Student: Which surface of the target, the bacterial ribosomal silencing factor RsfS, does this nanobody cover?

Target: MDSKEKALKTAEFLHDKKAQDIKILELKELTIITDYFVICSAESTTQVKALAEYLQETMQQEGYKLYGIEGFSHAHWVLMDYGDVIVHIFLEETRRYYDLERLWLDAPRIQIEKITSDKSRAVYR

Starting nanobody: DVQLQESGGGLVQAGGSLRLSCAASGSILDFKILGWWRQAPGKEREFVARIIDGEFTRLADSVKGRFTISIDSAENTLALQMNRLKPEDTAVYYCFANLNRDYWGQGTQVTVSS

Co-folded model of the target and the binder:
Amino acid sequence: MDSKEKALKTAEFLHDKKAQDIKILELKELTIITDYFVICSAESTTQVKALAEYLQETMQQEGYKLYGIEGFSHAHWVLMDYGDVIVHIFLEETRRYYDLERLWLDAPRIQIEKITSDKSRAVYR
Amino acid sequence: DVQLQESGGGLVQAGGSLRLSCAASGSILDFKILGWWRQAPGKEREFVARIIDGEFTRLADSVKGRFTISIDSAENTLALQMNRLKPEDTAVYYCFANLNRDYWGQGTQVTVSS
């Protein structure tokens, strides 16, 4: 499975579950740690947990291995490690505090094109 | 500029333990991602363990349950506690840190005799 395809699928699932401000950072040329960060926000800790549970279920159905999930109980910042894709689900205030996006200003960002009822799907620019 | 220096490697019998340490030239807590990788002779460098923001740990399946990664803020070091060592763990172990790019230590040899 292509790591870019995995990153796009996580973003699509998070979008379907109403995650806010979804960003995909391409890190494969910048670090050995992972190929992509997928970062999103939620309005409440209840929504953070719901996003994490939904992503875990949908990614399992797609056959992707989850290497670890951290921060779920407190739900201010949940990290879901899929190896070549690492997903960060933040409460909005917590996201601004840690500012992971600034650490890799040079990383190409893949914007999710509109996901709508028409034939359009997430595409990168 | 970031400088990383590993210590604690050596020769140990199978079943034994070693603790590796990695000192950073700045505060170890400033790094968002810290980790350990290893390279056995004739093999590619492979992931061992990483910690994100001092809290989120992941270990490679081959070492899960035997190794522990942690930050010692008092000593300003990243640590790898290695228990129940096997000959297959023999490798050069590299400290890794990432802020906006990857930084690597020079490596420390771990040799596990049968």
């Amino acid at each position: 499975m292509d790591s870019k395809e995995k990153a796009l699928k996580t973003a699509e699932f998070l979008h379907d579950k109403k995650a806010q401000d979804i960003k995909i950072l391409e890190l494969k040329e910048l670090t050995i740690i992972t190929d992509y960060f997928v970062i999103c926000s939620a309005e409440s800790t209840t929504q953070v947990k719901a996003l994490a549970e939904y992503l875990q279920e949908t990614m399992q159905q797609e056959g992707y291995k989850l290497y670890g999930i951290e921060g779920f109980s407190h739900a201010h910042w949940v990290l879901m490690d899929y190896g070549d894709v690492i997903v960060h689900i933040f409460l909005e205030e917590t996201r601004r505090y840690y500012d992971l996006e600034r650490l890799w200003l040079d990383a190409p960002r893949i914007q999710i094109e509109k996901i709508t009822s028409d034939k359009s799907r997430a595409v990168y620019r | 500029d970031v400088q990383l220096q590993e210590s604690g490697g050596g020769l140990v019998q199978a079943g034994g333990s070693l603790r590796l340490s990695c000192a950073a030239s700045g505060s170890i807590l400033d790094f968002k991602i810290l980790g350990w990788w290893r390279q056995a002779p004739g093999k590619e460098r492979e992931f061992v363990a990483r910690i994100i923001d001092g809290e989120f740990t992941r270990l490679a399946d081959s070492v899960k349950g035997r190794f522990t990664i942690s930050i010692d803020s008092a000593e300003n070091t990243l640590a790898l506690q290695m228990n129940r060592l096997k000959p297959e763990d023999t490798a050069v172990y590299y400290c890794f840190a990432n802020l906006n790019r990857d930084y690597w230590g020079q490596g420390t040899q771990v040799t596990v005799s049968s």

Tutor: It covers a face of strands carrying W77, L79 and D81, a loop around I32, and the region near L103 and W104. Numbering is sequential along each chain, not an antibody scheme. The structures here are models, so every effect on binding is a prediction too.

Student: Binder E55, in CDR2, has no steady contact. What should E55→I do to target engagement?

Tutor: Probably nothing. I55 meets target W77, and binder K32 gains contacts with target L103 and W104, apparently to no net benefit. The starting design stays the incumbent, our best so far.

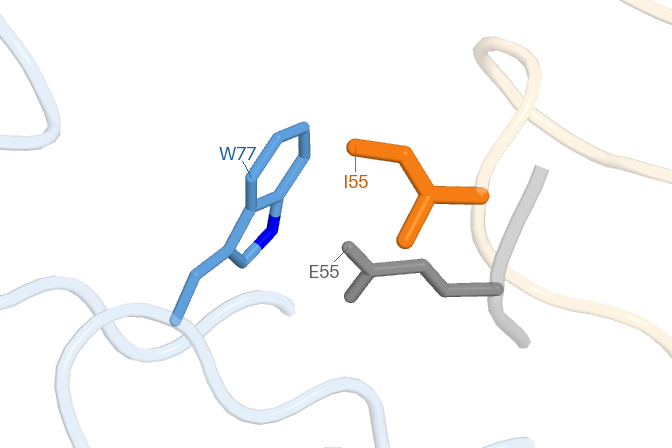
E55→I beside target W77, with the old side chain gray, the new one orange and target residues blue. Throughout, dashed lines are the polar contacts of just the one model drawn; the discussion ignores those that don't recur across predictions.

Student: Binder R58, in CDR2, lies against target Y67 and forms a salt bridge with D81. Does R58→I improve on the incumbent?

Tutor: No, predicted binding declines. The model cannot place this design reliably, but isoleucine has no charge to pair with D81, which may be the cost.

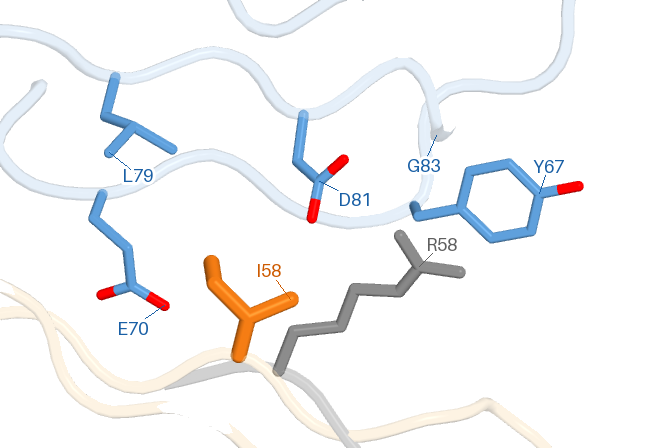
R58→I with target Y67, L79 and D81.

Student: Binder I52, also in CDR2, rests on target L79. Does I52→A make the binder less effective?

Tutor: Yes, much less in the prediction, and no dependable pose emerges. Alanine is presumably too short to cover that hydrophobic patch.

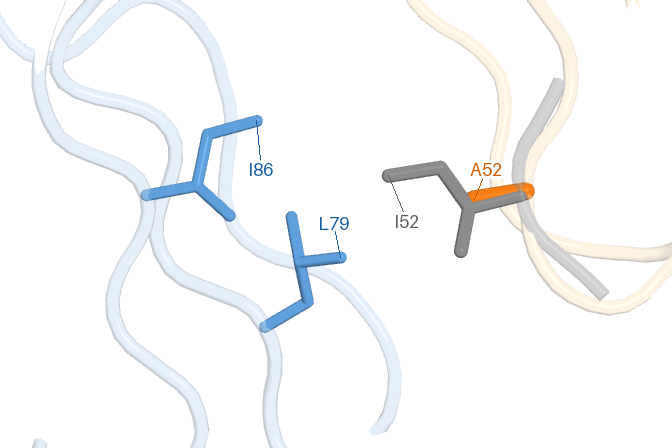
I52→A, laid onto the earlier design's pose, with target L79 and I86.

Student: Back to binder R58 and its contacts with target Y67 and D81. Say whether R58→S raises binding.

Tutor: It doesn't; it lowers predicted binding and leaves the pose uncertain. Neither a small polar group nor a hydrophobic one replaces arginine, suggesting that reach and charge matter.

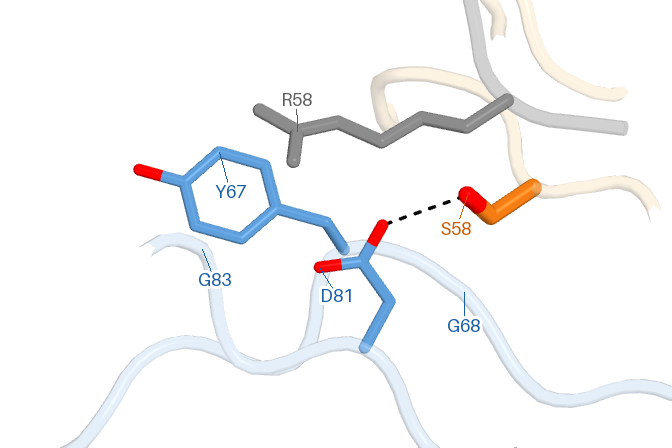
R58→S with target Y67, G68 and D81.

Student: Binder L99, in CDR3, only grazes target L103. With L99→V, is binding tightened or loosened?

Tutor: Seemingly neither, in the model. V99 has no steady contact, and so marginal a touch was probably worth little. We keep leucine.

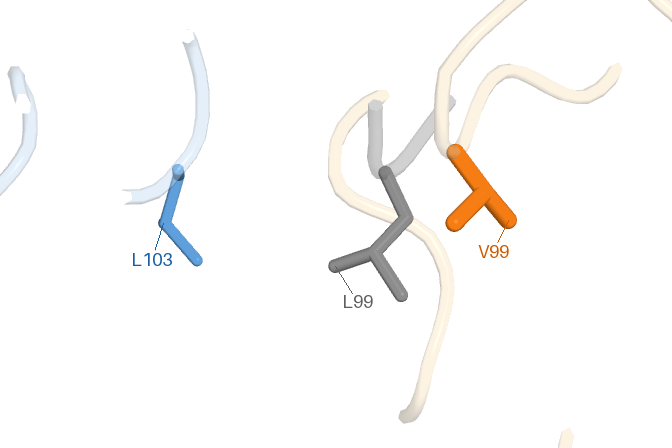
L99→V near target L103.

Student: Binder D102, in CDR3, sits against target T31 and hydrogen-bonds to it and to the I32 backbone. Would D102→Y make the complex more or less stable?

Tutor: Far less stable, by prediction, with no trustworthy pose. A compact carboxylate suits the loop's hydrogen-bond donors, and a bulky ring probably cannot reproduce that fit.

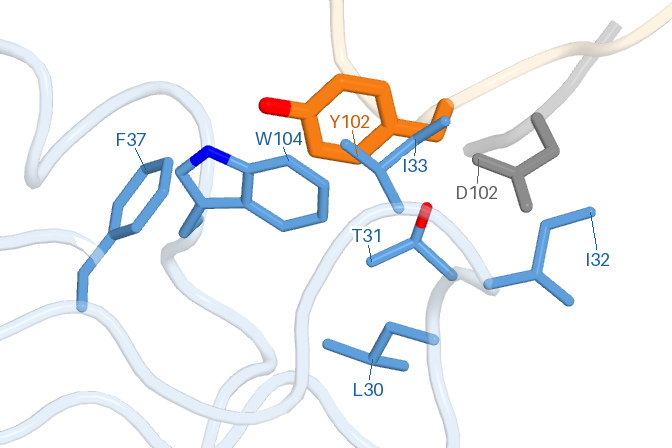
D102→Y at the target loop spanning L30 to I33.

Student: Predict the consequence of D102→H for that same hold on target T31 and I32.

Tutor: Probably much weaker engagement, again without a settled pose. Histidine can hydrogen-bond, so polarity alone seems insufficient; aspartate's shape or charge may be needed.

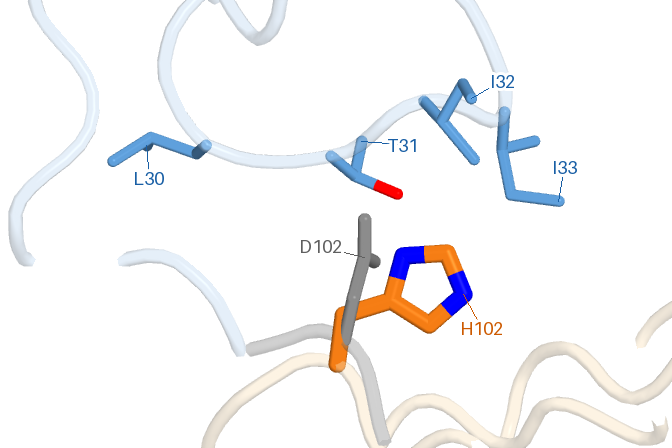
D102→H, laid onto the earlier design's pose, with target T31 and I32.

Student: Binder R50, in CDR2, forms a salt bridge with target D81. Does R50→W bind better than the incumbent?

Tutor: Yes, predicted binding improves greatly, and this becomes the incumbent. W50 lies against target L79. Binder K32 gains contacts with target L103 and W104, and binder D53 moves from W77 to L103, while binder W37 and R58 lose touch with I32 and Y67 respectively. Covering hydrophobic surface likely outweighs the salt bridge, especially with R58 available to pair with D81.

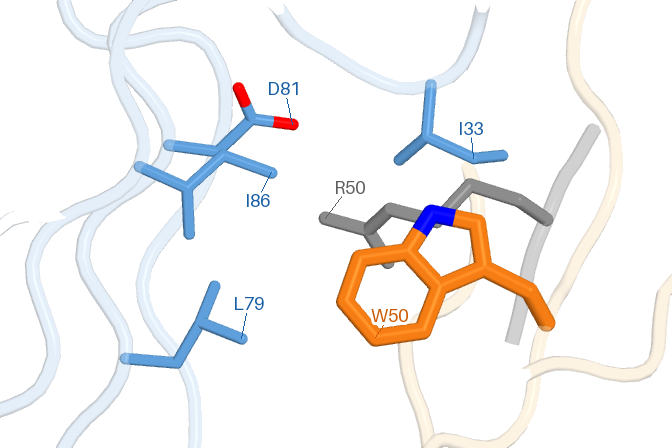
R50→W with target I33, L79, D81 and I86.

Student: Binder D53, in CDR2, now touches target L103. Does D53→Y make the binder less effective?

Tutor: No; it is predicted to be equally effective, so it isn't kept. Y53 reaches target W77, L100 and L103 and hydrogen-bonds to W104. Elsewhere some contacts return, but those of binder E55 with target Y98, and of binder R58 and K64 with E70, disappear. The changes may cancel.

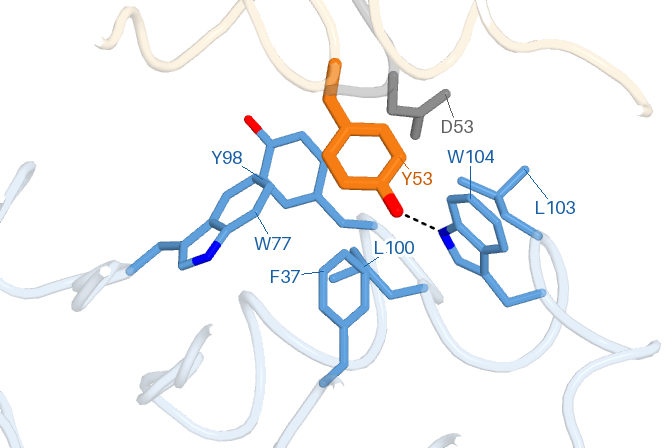
D53→Y with target W77, L100, L103 and W104.

Student: Binder F96, in CDR3, lies against target I32 and I33. Say whether F96→V raises binding.

Tutor: It doesn't; it lowers predicted binding sharply. V96 makes no steady contact, and binder R58 and K64 lose target E70. New contacts by binder W37 and W50 don't compensate. Valine is probably too short to reach the loop.

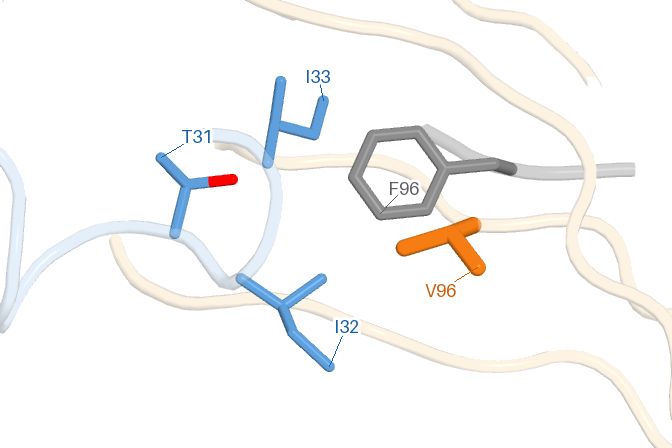
F96→V with target T31, I32 and I33.

Student: Binder F56, in CDR2, contacts target E70, W77 and L79. Does F56→H tighten or loosen binding?

Tutor: It tightens it, by the look of the model, and joins W50 in the incumbent. H56 keeps those contacts and adds a hydrogen bond to the target W77 backbone, so a ring with a polar edge seems to suit this spot. Binder K32 also shifts toward target Y98 and L100, which could contribute.

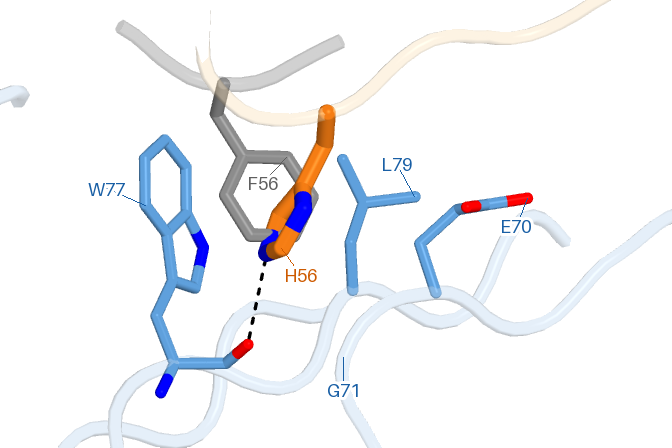
F56→H with target E70, W77 and L79.

Student: Binder R101, in CDR3, just brushes target L30. Would the complex be more or less stable with R101→K?

Tutor: About equally stable, as modelled. Lysine keeps the charge and the same faint touch, so little changes and arginine stays.

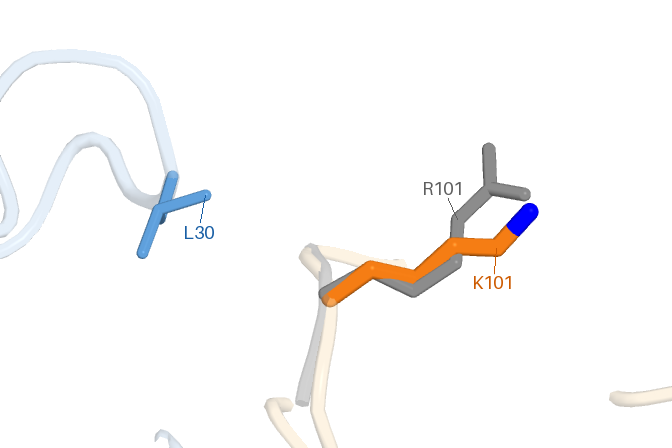
R101→K near target L30.

Student: Binder D102 still hydrogen-bonds to target T31 and the I32 backbone. What does D102→Y do to engagement in the present incumbent?

Tutor: Probably much weaker engagement, with the placement unresolved. The gains in CDR2 apparently cannot make up for losing this hold on the loop.

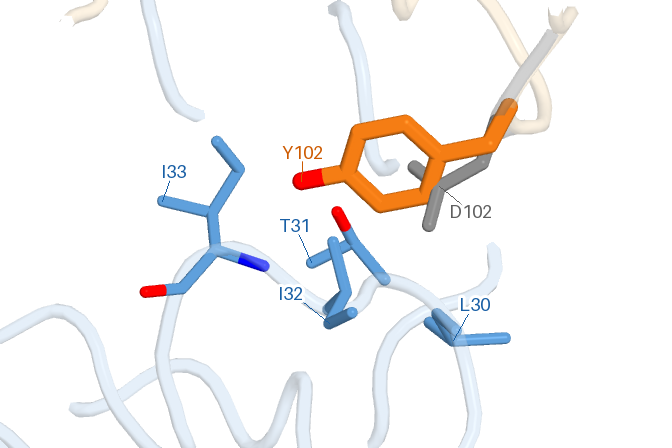
D102→Y, laid onto the earlier design's pose, with target L30, T31, I32 and I33.

Student: Binder T57, in CDR2, hardly reaches target E70. Compared with the incumbent, does T57→K improve binding?

Tutor: No, predicted binding is on a par, and threonine stays. K57 remains at the fringe of E70 and forms no salt bridge; an opposite charge nearby seems not to be enough.

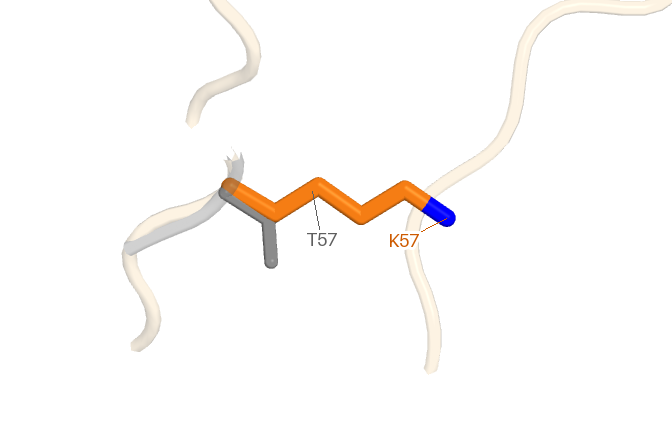
T57→K, with no target residue close enough to be drawn.

Student: Binder R58 now forms salt bridges with target E70 and D81, hydrogen-bonds to the Y67 backbone, and lies along G68 and L79. Does R58→N make the binder less effective?

Tutor: Yes, less effective by prediction. N58 offers only a hydrogen bond to target D81, though binder N98 picks up target I33. Like isoleucine and serine, asparagine lacks the length and charge that probably let arginine span these acids.

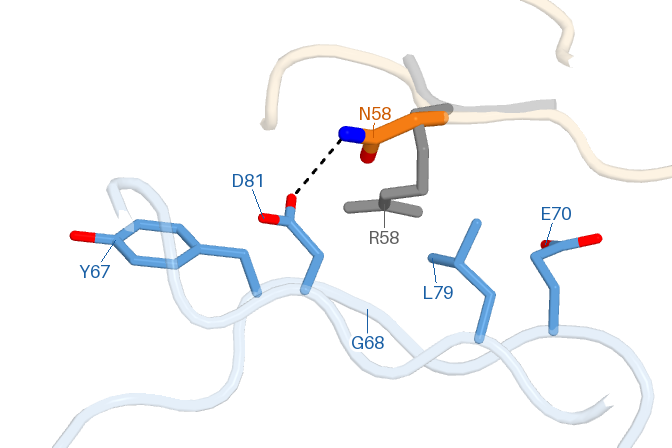
R58→N with target Y67, E70, L79 and D81.

Student: Binder K32, in CDR1, hydrogen-bonds to the target Y98 backbone and touches L100 and L103. Say whether K32→F raises binding.

Tutor: It doesn't; predicted binding falls steeply. F32 meets target F37 and L100, but the hydrogen bond goes. Binder W50 also loses target L79, and binder I52 and E55 lose W77. The rigid ring may unseat CDR2, whereas lysine supplies both a flexible hydrocarbon stem and a polar tip.

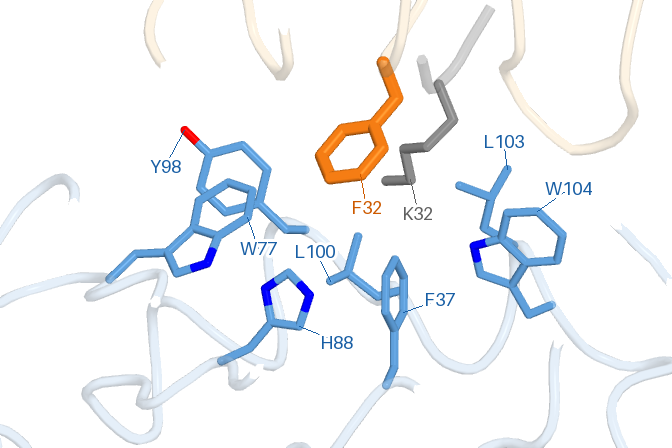
K32→F with target F37, Y98, L100 and L103.

Student: In this incumbent, binder D53 touches target W77 and Y98. Is binding tightened or loosened by D53→E?

Tutor: Seemingly neither, going by the prediction. E53 also reaches target L100, while binder L99 loses L103. The longer side chain still puts a charge among hydrophobic groups, perhaps explaining the tie. It isn't kept.

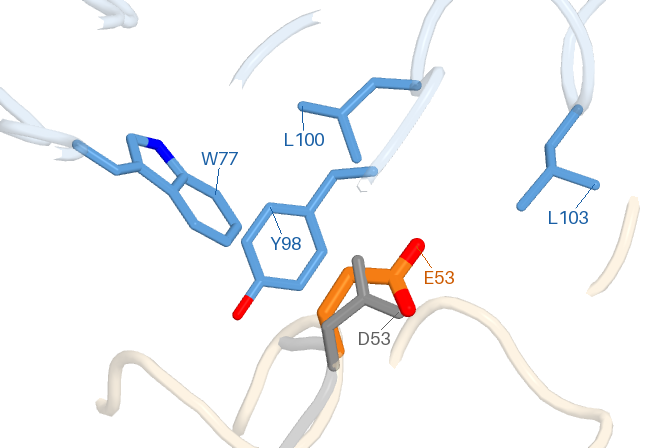
D53→E with target W77, Y98 and L100.

Student: And if D53→L replaced that aspartate beside target W77 and Y98, would the complex be more or less stable?

Tutor: More stable, as computed, making it the incumbent. L53 contacts target Y98 and L103. Binder K32 returns to target L103 and W104, and binder N98 loses a hydrogen bond to T31. A medium-sized nonpolar side chain plausibly fits better than an acid or bulky tyrosine, although tyrosine was compared in an earlier design.

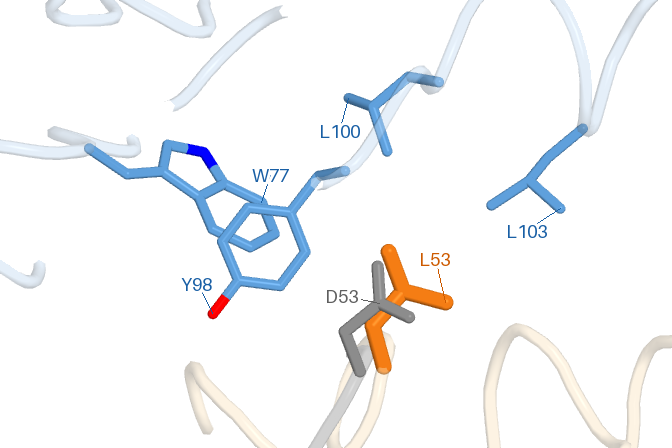
D53→L with target W77, Y98, L100 and L103.

Student: Binder I33, in CDR1, touches the target's own I33 and W104. What do you predict for I33→P?

Tutor: Probably much weaker engagement. P33 keeps the same partners, so its contacts don't explain the drop. Binder K32 loses target W104 and binder W37 loses target I33, with some gains elsewhere; proline may distort CDR1.

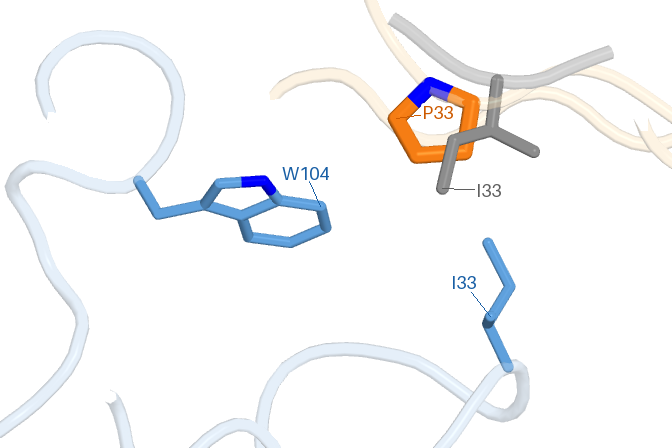
I33→P with target I33 and W104.

Student: Which design comes out best overall?

Tutor: The one carrying R50→W/D53→L/F56→H. It is predicted to bind far better than the start, with a confidently modelled interface.

Final nanobody: DVQLQESGGGLVQAGGSLRLSCAASGSILDFKILGWWRQAPGKEREFVAWIILGEHTRLADSVKGRFTISIDSAENTLALQMNRLKPEDTAVYYCFANLNRDYWGQGTQVTVSS

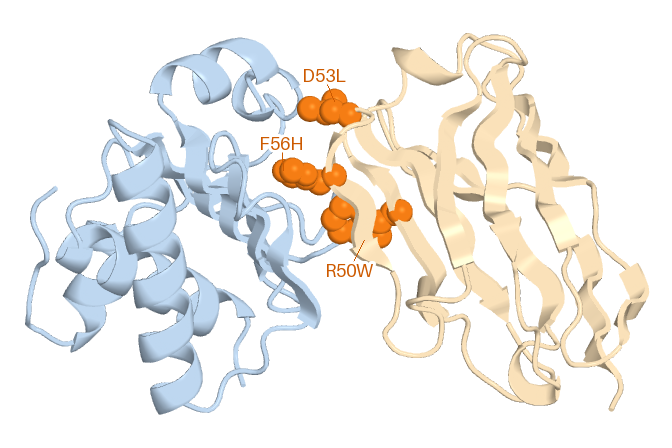
The whole final complex, with the target pale blue, the binder pale orange and side chains that differ from the start as orange spheres.

Student: So what does this target want from a binder?

Tutor: The predictions favor hydrophobic cover secured by well-placed polar groups. Over the target's strands, that means binder W50 against I33, L79 and I86, a substantial nonpolar side chain such as I52, and H56 bonding to the W77 backbone. Binder R58 supplies a long, positive side chain for target E70 and D81.

At the target's T31 to I33 loop, they favor binder D102 for hydrogen bonds and the large ring of F96. Near target Y98, L103 and W104, they favor binder L53, K32 and I33.

In the binder, avoid shrinking 52 or 96, replacing R58 with short neutral residues, putting rings at 102 or phenylalanine at 32, and proline at 33. The mutations tried at 55, 57, 99 and 101 make little predicted difference, and extra contacts alone are no assurance of a gain.